# A minibinder against dTDP-4-dehydrorhamnose 3,5-epimerase

The starting design is a 94-residue minibinder that lays its β-strands across surface loops of bacterial dTDP-4-dehydrorhamnose 3,5-epimerase.

Target: MFERHKTSIPGCYQIQPNVRLDKRGQFVKTFHTEYFKKNKLETNFKEQYYSISKKGVLRGMHFQVPPFGHSKLVYCTAGAILDVALDLRKNSPTFLKHISLKLSADQANMIYLPEGLAHGFLSLEDATVIYNVSTVYKPEADLGILWSSIGMDWPDTQPKLSERDESFQSLEEFESPFEFRSYQQ

Starting design: MRYNGKRLRAIRVDIDNINPERRYGILTLEDEDGNQYAFYAALFRRELIIYFAIRPAERPNHEEEPLKEIRITDPEEAEREFNRILRYLRRRFL

The binder's Y40 and Y51 sit between the target's V65–F68 loop and its E140. Binder R12 and D14 lie against target P177, while binder loop residues E58–N61 reach toward the target's E42 and C-terminal tail. All structures and outcomes here are computed, not measured. Each design is compared with the current lead, initially this starting design.

## The central strands and flanking loops

What does I49N+R59I do to binding?

Prediction: Greatly reduced binding. In the lead, binder I49 rests against target E140, and binder R59 against target Y183. The variant has no reliable modelled placement, and the two substitutions cannot be judged separately.

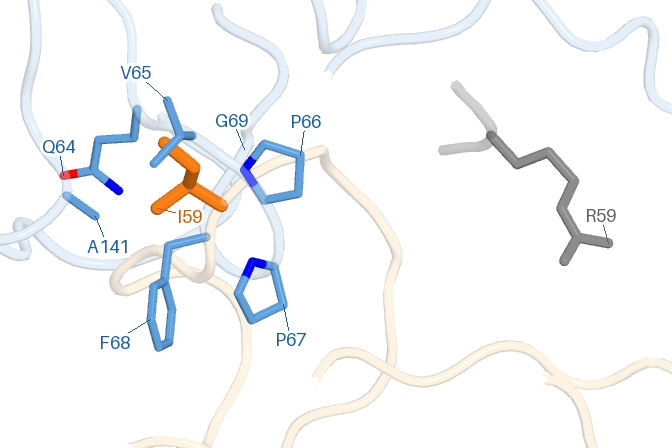
R59I overlaid on the lead's pose near target P66, P67 and F68, with the old side chain gray, the new one orange and target residues blue. These views use one predicted model apiece and draw its polar contacts as dashes; some don't hold up in repeat predictions, and the text doesn't count them.

Will E30Q+E58K+R59K let the binder engage the target more strongly?

Prediction: No, far less strongly. Binder E30 only grazes target R181, but binder E58 lies against target R89 and hydrogen-bonds to the backbone of F180 and R181. A lysine among these arginines may be repelled, though with combined substitutions and no dependable pose, that is only an inference.

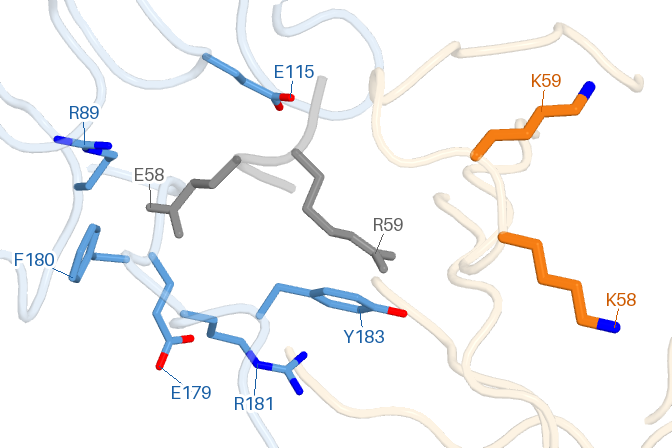
E58K and R59K overlaid on the lead's pose beside target R89, F180, R181 and Y183.

Say R22P+Y40N+P60L goes into the binder. Gain, loss, or no real change in binding?

Prediction: A large loss. Binder R22 hydrogen-bonds to the target backbone at P139, E140 and D142, binder Y40 spans the target's P67 and E140 loops, and binder P60 touches target L41 and E42. The variant's position is uncertain, but proline cannot donate arginine's hydrogen bonds, and asparagine covers much less surface than tyrosine.

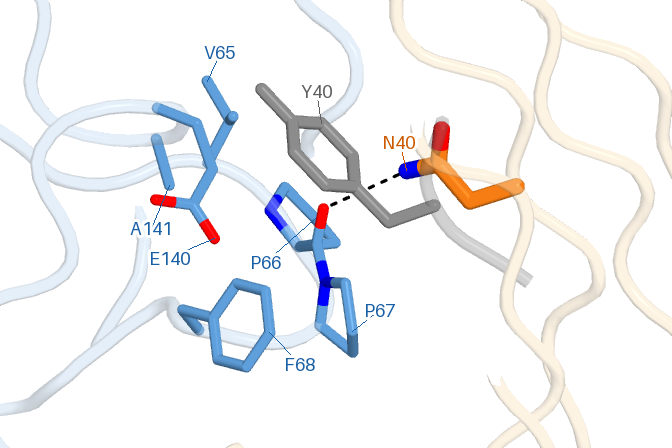
Y40N among target V65, P67, F68 and E140.

How does I49Q+P60R+R71H affect binding?

Prediction: Sharply reduced binding. Binder I49 and R71 both meet target E140, through packing and a salt bridge respectively, while binder P60 sits by target L41. Histidine is shorter and mostly uncharged, so the bridge probably suffers, but no convincing complex emerges to confirm this.

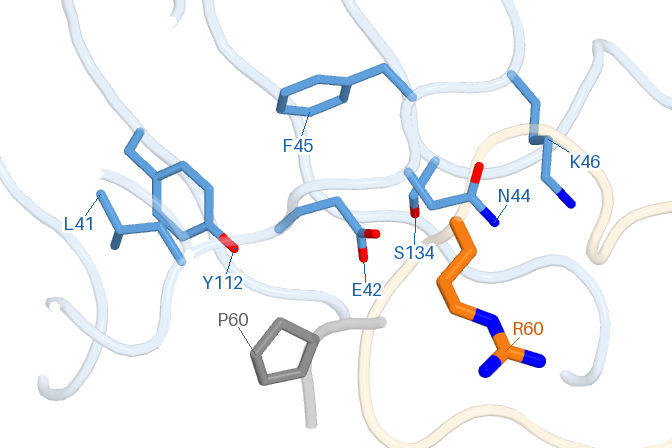
P60R overlaid on the lead's pose near target L41, E42 and K46.

Does Y40R+R55V give the binder a firmer hold?

Prediction: No, a much weaker one. Binder Y40 and R55 both cover target P67 and hydrogen-bond to the target backbone, at E140 and P177 respectively. The variant cannot be placed reliably. Replacing the ring with a flexible charge, shortening residue 55, or both could be responsible.

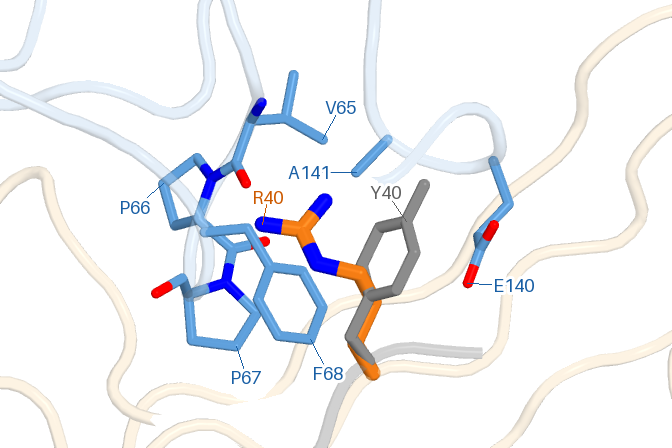
Y40R overlaid on the lead's pose among target P67, F68 and E140.

Suppose the binder carries I18R alone. Gain, loss, or no real change?

Prediction: A large loss. I18, in a binder loop, has no consistent contact with the target, and the variant has no settled pose. The contacts do not explain this result.

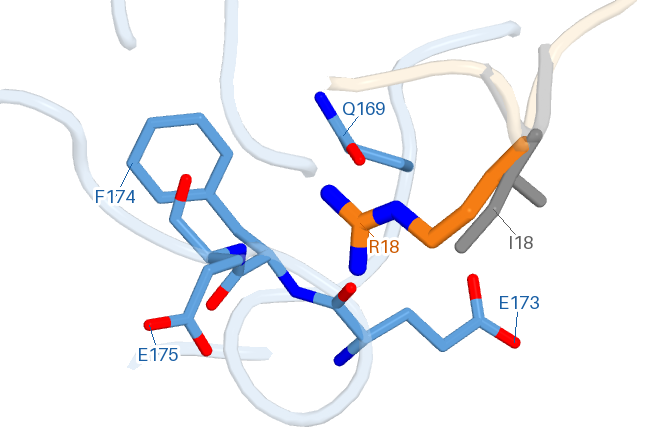
I18R overlaid on the lead's pose near target Q169, E173 and E175.

What is the binding consequence of E63F?

Prediction: Reduced binding. Binder E63 only brushes target N44 and K46. Phenylalanine replaces a charge with a nonpolar ring, but the variant's placement is unclear and such light contacts offer little explanation.

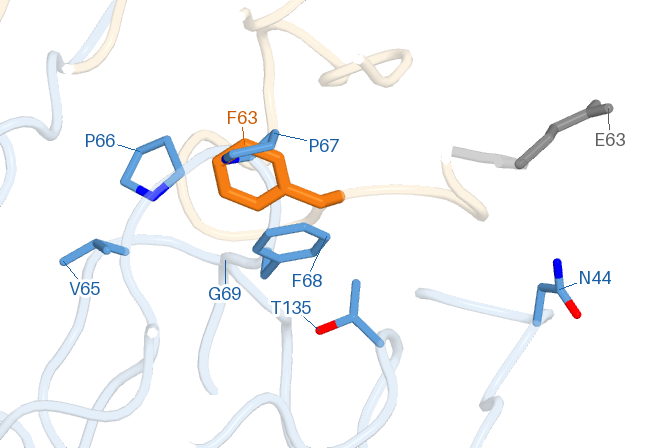
E63F overlaid on the lead's pose near target N44, F68 and T135.

Will R59L strengthen the binder's grip?

Prediction: No, it weakens it greatly. Binder R59 lies against target Y183, and the leucine variant finds no dependable position. A branched hydrophobic side chain may suit this loop poorly, which would also fit the design containing R59I.

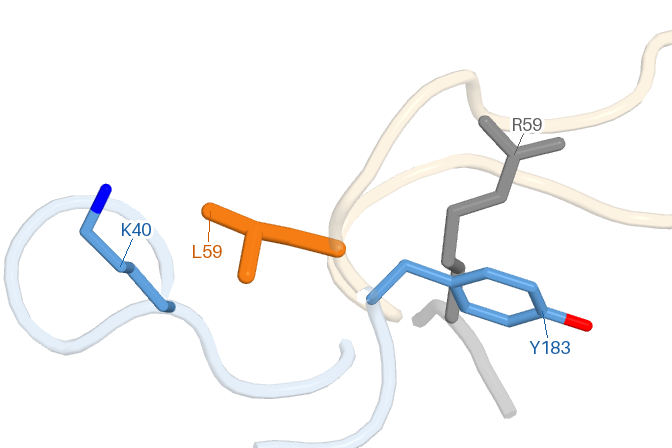
R59L with target K40 and Y183.

Say Y51F is introduced. Gain, loss, or no real change?

Prediction: A large loss. Binder Y51 packs against target F68 and E140 and hydrogen-bonds to E140. Phenylalanine lacks only the hydroxyl, yet no reliable complex results, suggesting that this hydrogen bond helps anchor the binder.

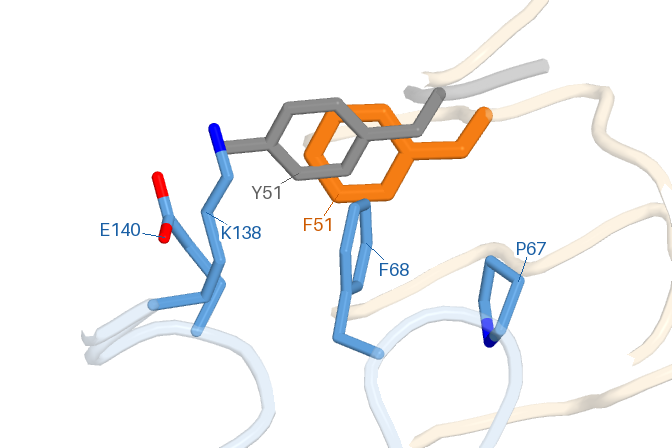
Y51F beside target P67, F68, K138 and E140.

What happens to binding with R55K+E58L+N61Y?

Prediction: Much reduced binding. Each original binder residue hydrogen-bonds to the target: R55 to P177, E58 to F180 and R181, and N61 to E42 and T43. The new side chains may disrupt this polar network, but the pose is unresolved and none can be singled out.

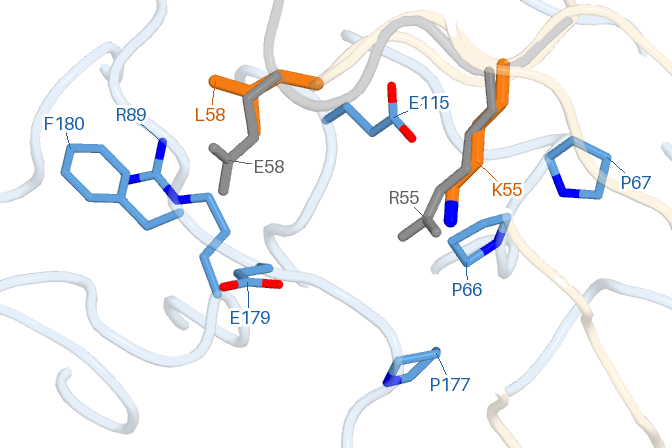
E58L and R55K overlaid on the lead's pose near target R89, E115, P177 and F180.

## Along the target's C-terminal stretch

Will D14V let the binder engage more strongly?

Prediction: Yes, more strongly. Binder V14 keeps aspartate's contact with target P177 and adds packing against E175. Valine suits a strand and removes a negative charge near that glutamate, either of which may help. Binder Y51 also gains contact with target P67, although binder R12 loses its hydrogen bond to P177. This design becomes the current lead.

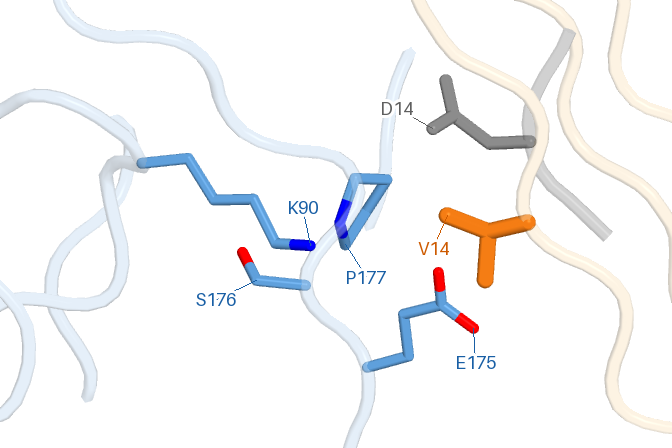
D14V beside target K90, E175 and P177.

Now add I18R+R59G+E63P. Gain, loss, or no real change?

Prediction: Gain. Where I18 has no steady partner, binder R18 hydrogen-bonds to target Q169 and the backbone of E173. Binder G59 only skims target Y183 and binder P63 makes no lasting contact, like the residues they replace. They may reshape their loop, since binder P56 and A57 now hydrogen-bond to target R181, and binder H62 to target G69.

I18R alone fares badly in the starting design, so its effect may depend on context, and no single substitution earns the credit. All three carry forward in the current lead.

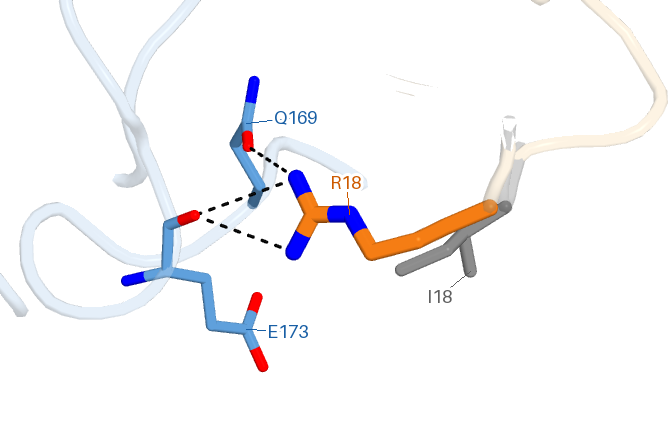
I18R with target Q169 and E173.

How does A57E change binding?

Prediction: Reduced binding. The backbone of binder A57 hydrogen-bonds to target R181, whereas E57 merely grazes R181 and Y183, forming no salt bridge despite the opposite charge nearby. Packing also disappears between binder Y51 and target P67, and between binder P66 and target F68, suggesting a disturbance beyond the loop.

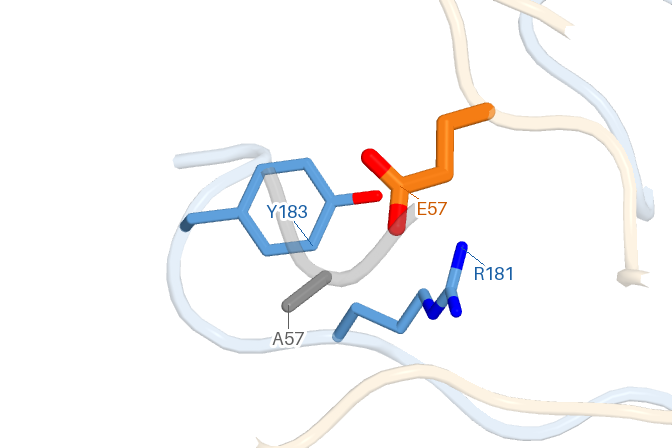
A57E near target R181 and Y183, with the old binder overlaid on the new pose.

Does R12D make the binder hold on more tightly?

Prediction: No, far less tightly. Binder R12 forms a salt bridge with target E179 and packs against K90 and P177, despite sharing K90's charge. The variant has no trustworthy pose. Aspartate probably gives up the packing and turns attraction to E179 into repulsion.

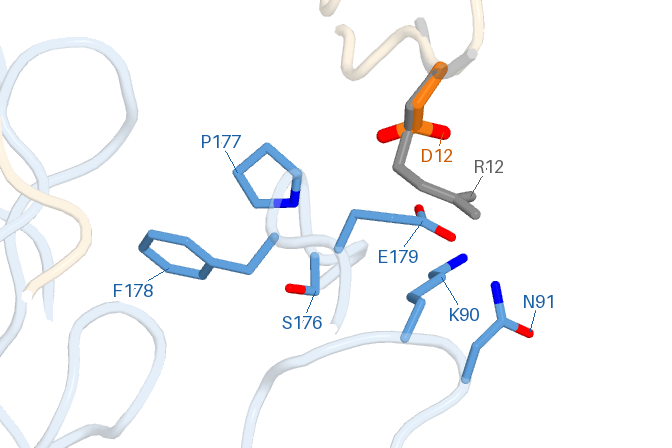
R12D overlaid on the lead's pose near target K90, P177 and E179.

## Around the target's P67 and the interface rim

Say Y40W goes into the current lead. Gain, loss, or no real change?

Prediction: Loss. Binder W40 still covers target P67, E140 and A141, but trades V65 for F68 and lacks tyrosine's hydrogen bond to the E140 backbone. Binder Y51 also loses its hold on E140, and binder A57 its bond to target R181. The larger ring seems to unsettle its neighbours.

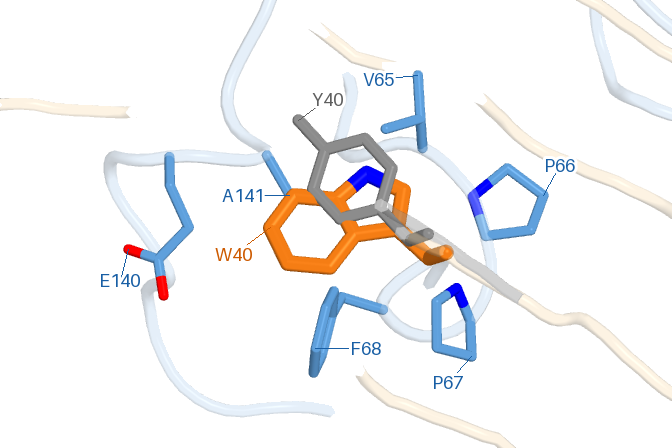
Y40W among target V65, P67, F68 and E140.

What does R18L+H62R mean for binding?

Prediction: Greatly reduced binding. Binder L18 keeps none of arginine's contacts with target Q169 and E173. Binder H62 meets target G69 and T135, whereas R62 lies against Y183, and the binder as a whole sits differently. Lost hydrogen bonds at either site could contribute.

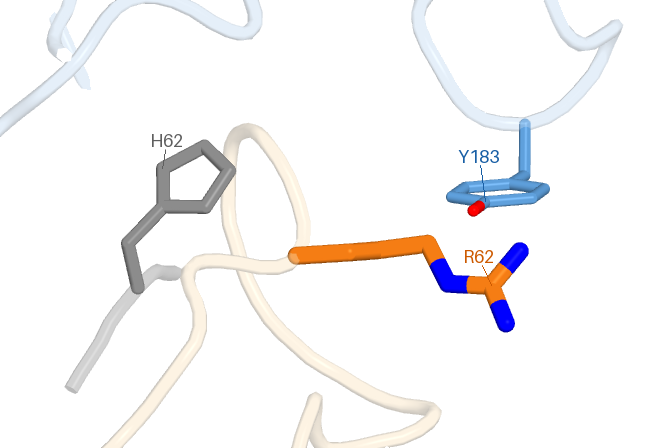
H62R beside target Y183, with the old binder overlaid on the new pose.

Will E64Y let the binder engage the target more strongly?

Prediction: Yes, more strongly. Binder residue 64 exchanges a salt bridge with target K46 for packing against P67, and aromatic rings often pair well with proline. Elsewhere, binder I11, T28 and E30 gain contacts with target E179, P66 and R181 respectively, the last a salt bridge, while binder P56 and A57 lose their bonds to R181. The benefit may reflect this whole rearrangement. E64Y joins the current lead.

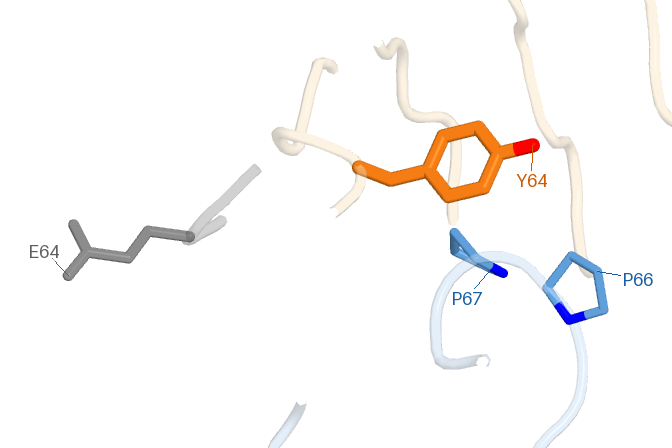
E64Y beside target P66 and P67, with the old binder overlaid on the new pose.

Suppose Q36L+A42V is added. Gain, loss, or no real change?

Prediction: Gain. Binder L36 lies against target R181, as glutamine does, and binder V42 packs against target E140, which alanine scarcely reaches. Nonpolar contact with these charged residues' carbon stems may outweigh losing binder T28's contact with target P66 and binder N61's hydrogen bond to target Y112. Both substitutions are kept, their separate contributions unknown.

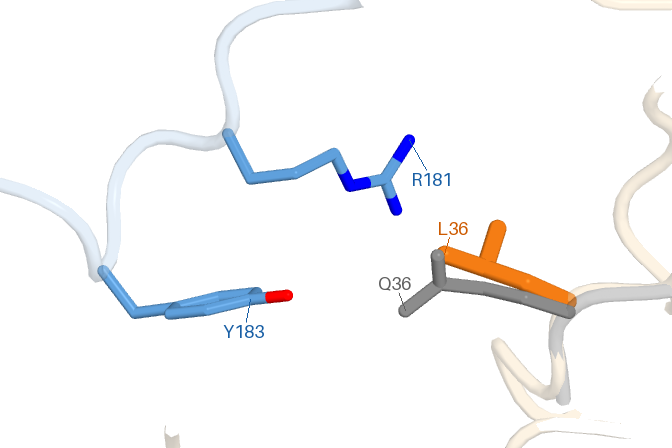
Q36L with target R181 and Y183.

## The whole interface

The best design overall carries D14V+I18R+Q36L+A42V+R59G+E63P+E64Y. It is predicted to bind far better than the start, with a confidently modelled interface.

Final design: MRYNGKRLRAIRVVIDNRNPERRYGILTLEDEDGNLYAFYAVLFRRELIIYFAIRPAEGPNHPYEPLKEIRITDPEEAEREFNRILRYLRRRFL

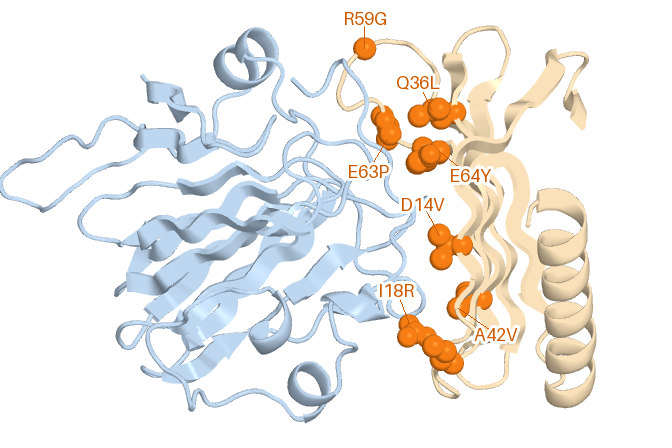
The final complex, with the target pale blue, the binder pale orange and side chains that differ from the start as orange spheres.

The predictions favor a binder that covers the target's P67 and surrounds its E140. Tyrosines at binder positions 40 and 51 do both, combining ring packing with hydrogen bonds. Binder Y64 adds a ring against P67, while binder V42, F44 and I49 pack around E140 and R22 bonds to the nearby target backbone.

Along the target's C-terminal stretch, they favor arginine at binder position 12 to pair with target E179, and a small hydrophobic residue at 14 against target P177. Binder R18, G59 and P63 are supported as a group, and L36 and V42 as a pair.

They argue against removing the hydroxyl at binder position 51, enlarging the ring at 40, placing an acid at 12 or 57, and putting leucine at 59 or phenylalanine at 63.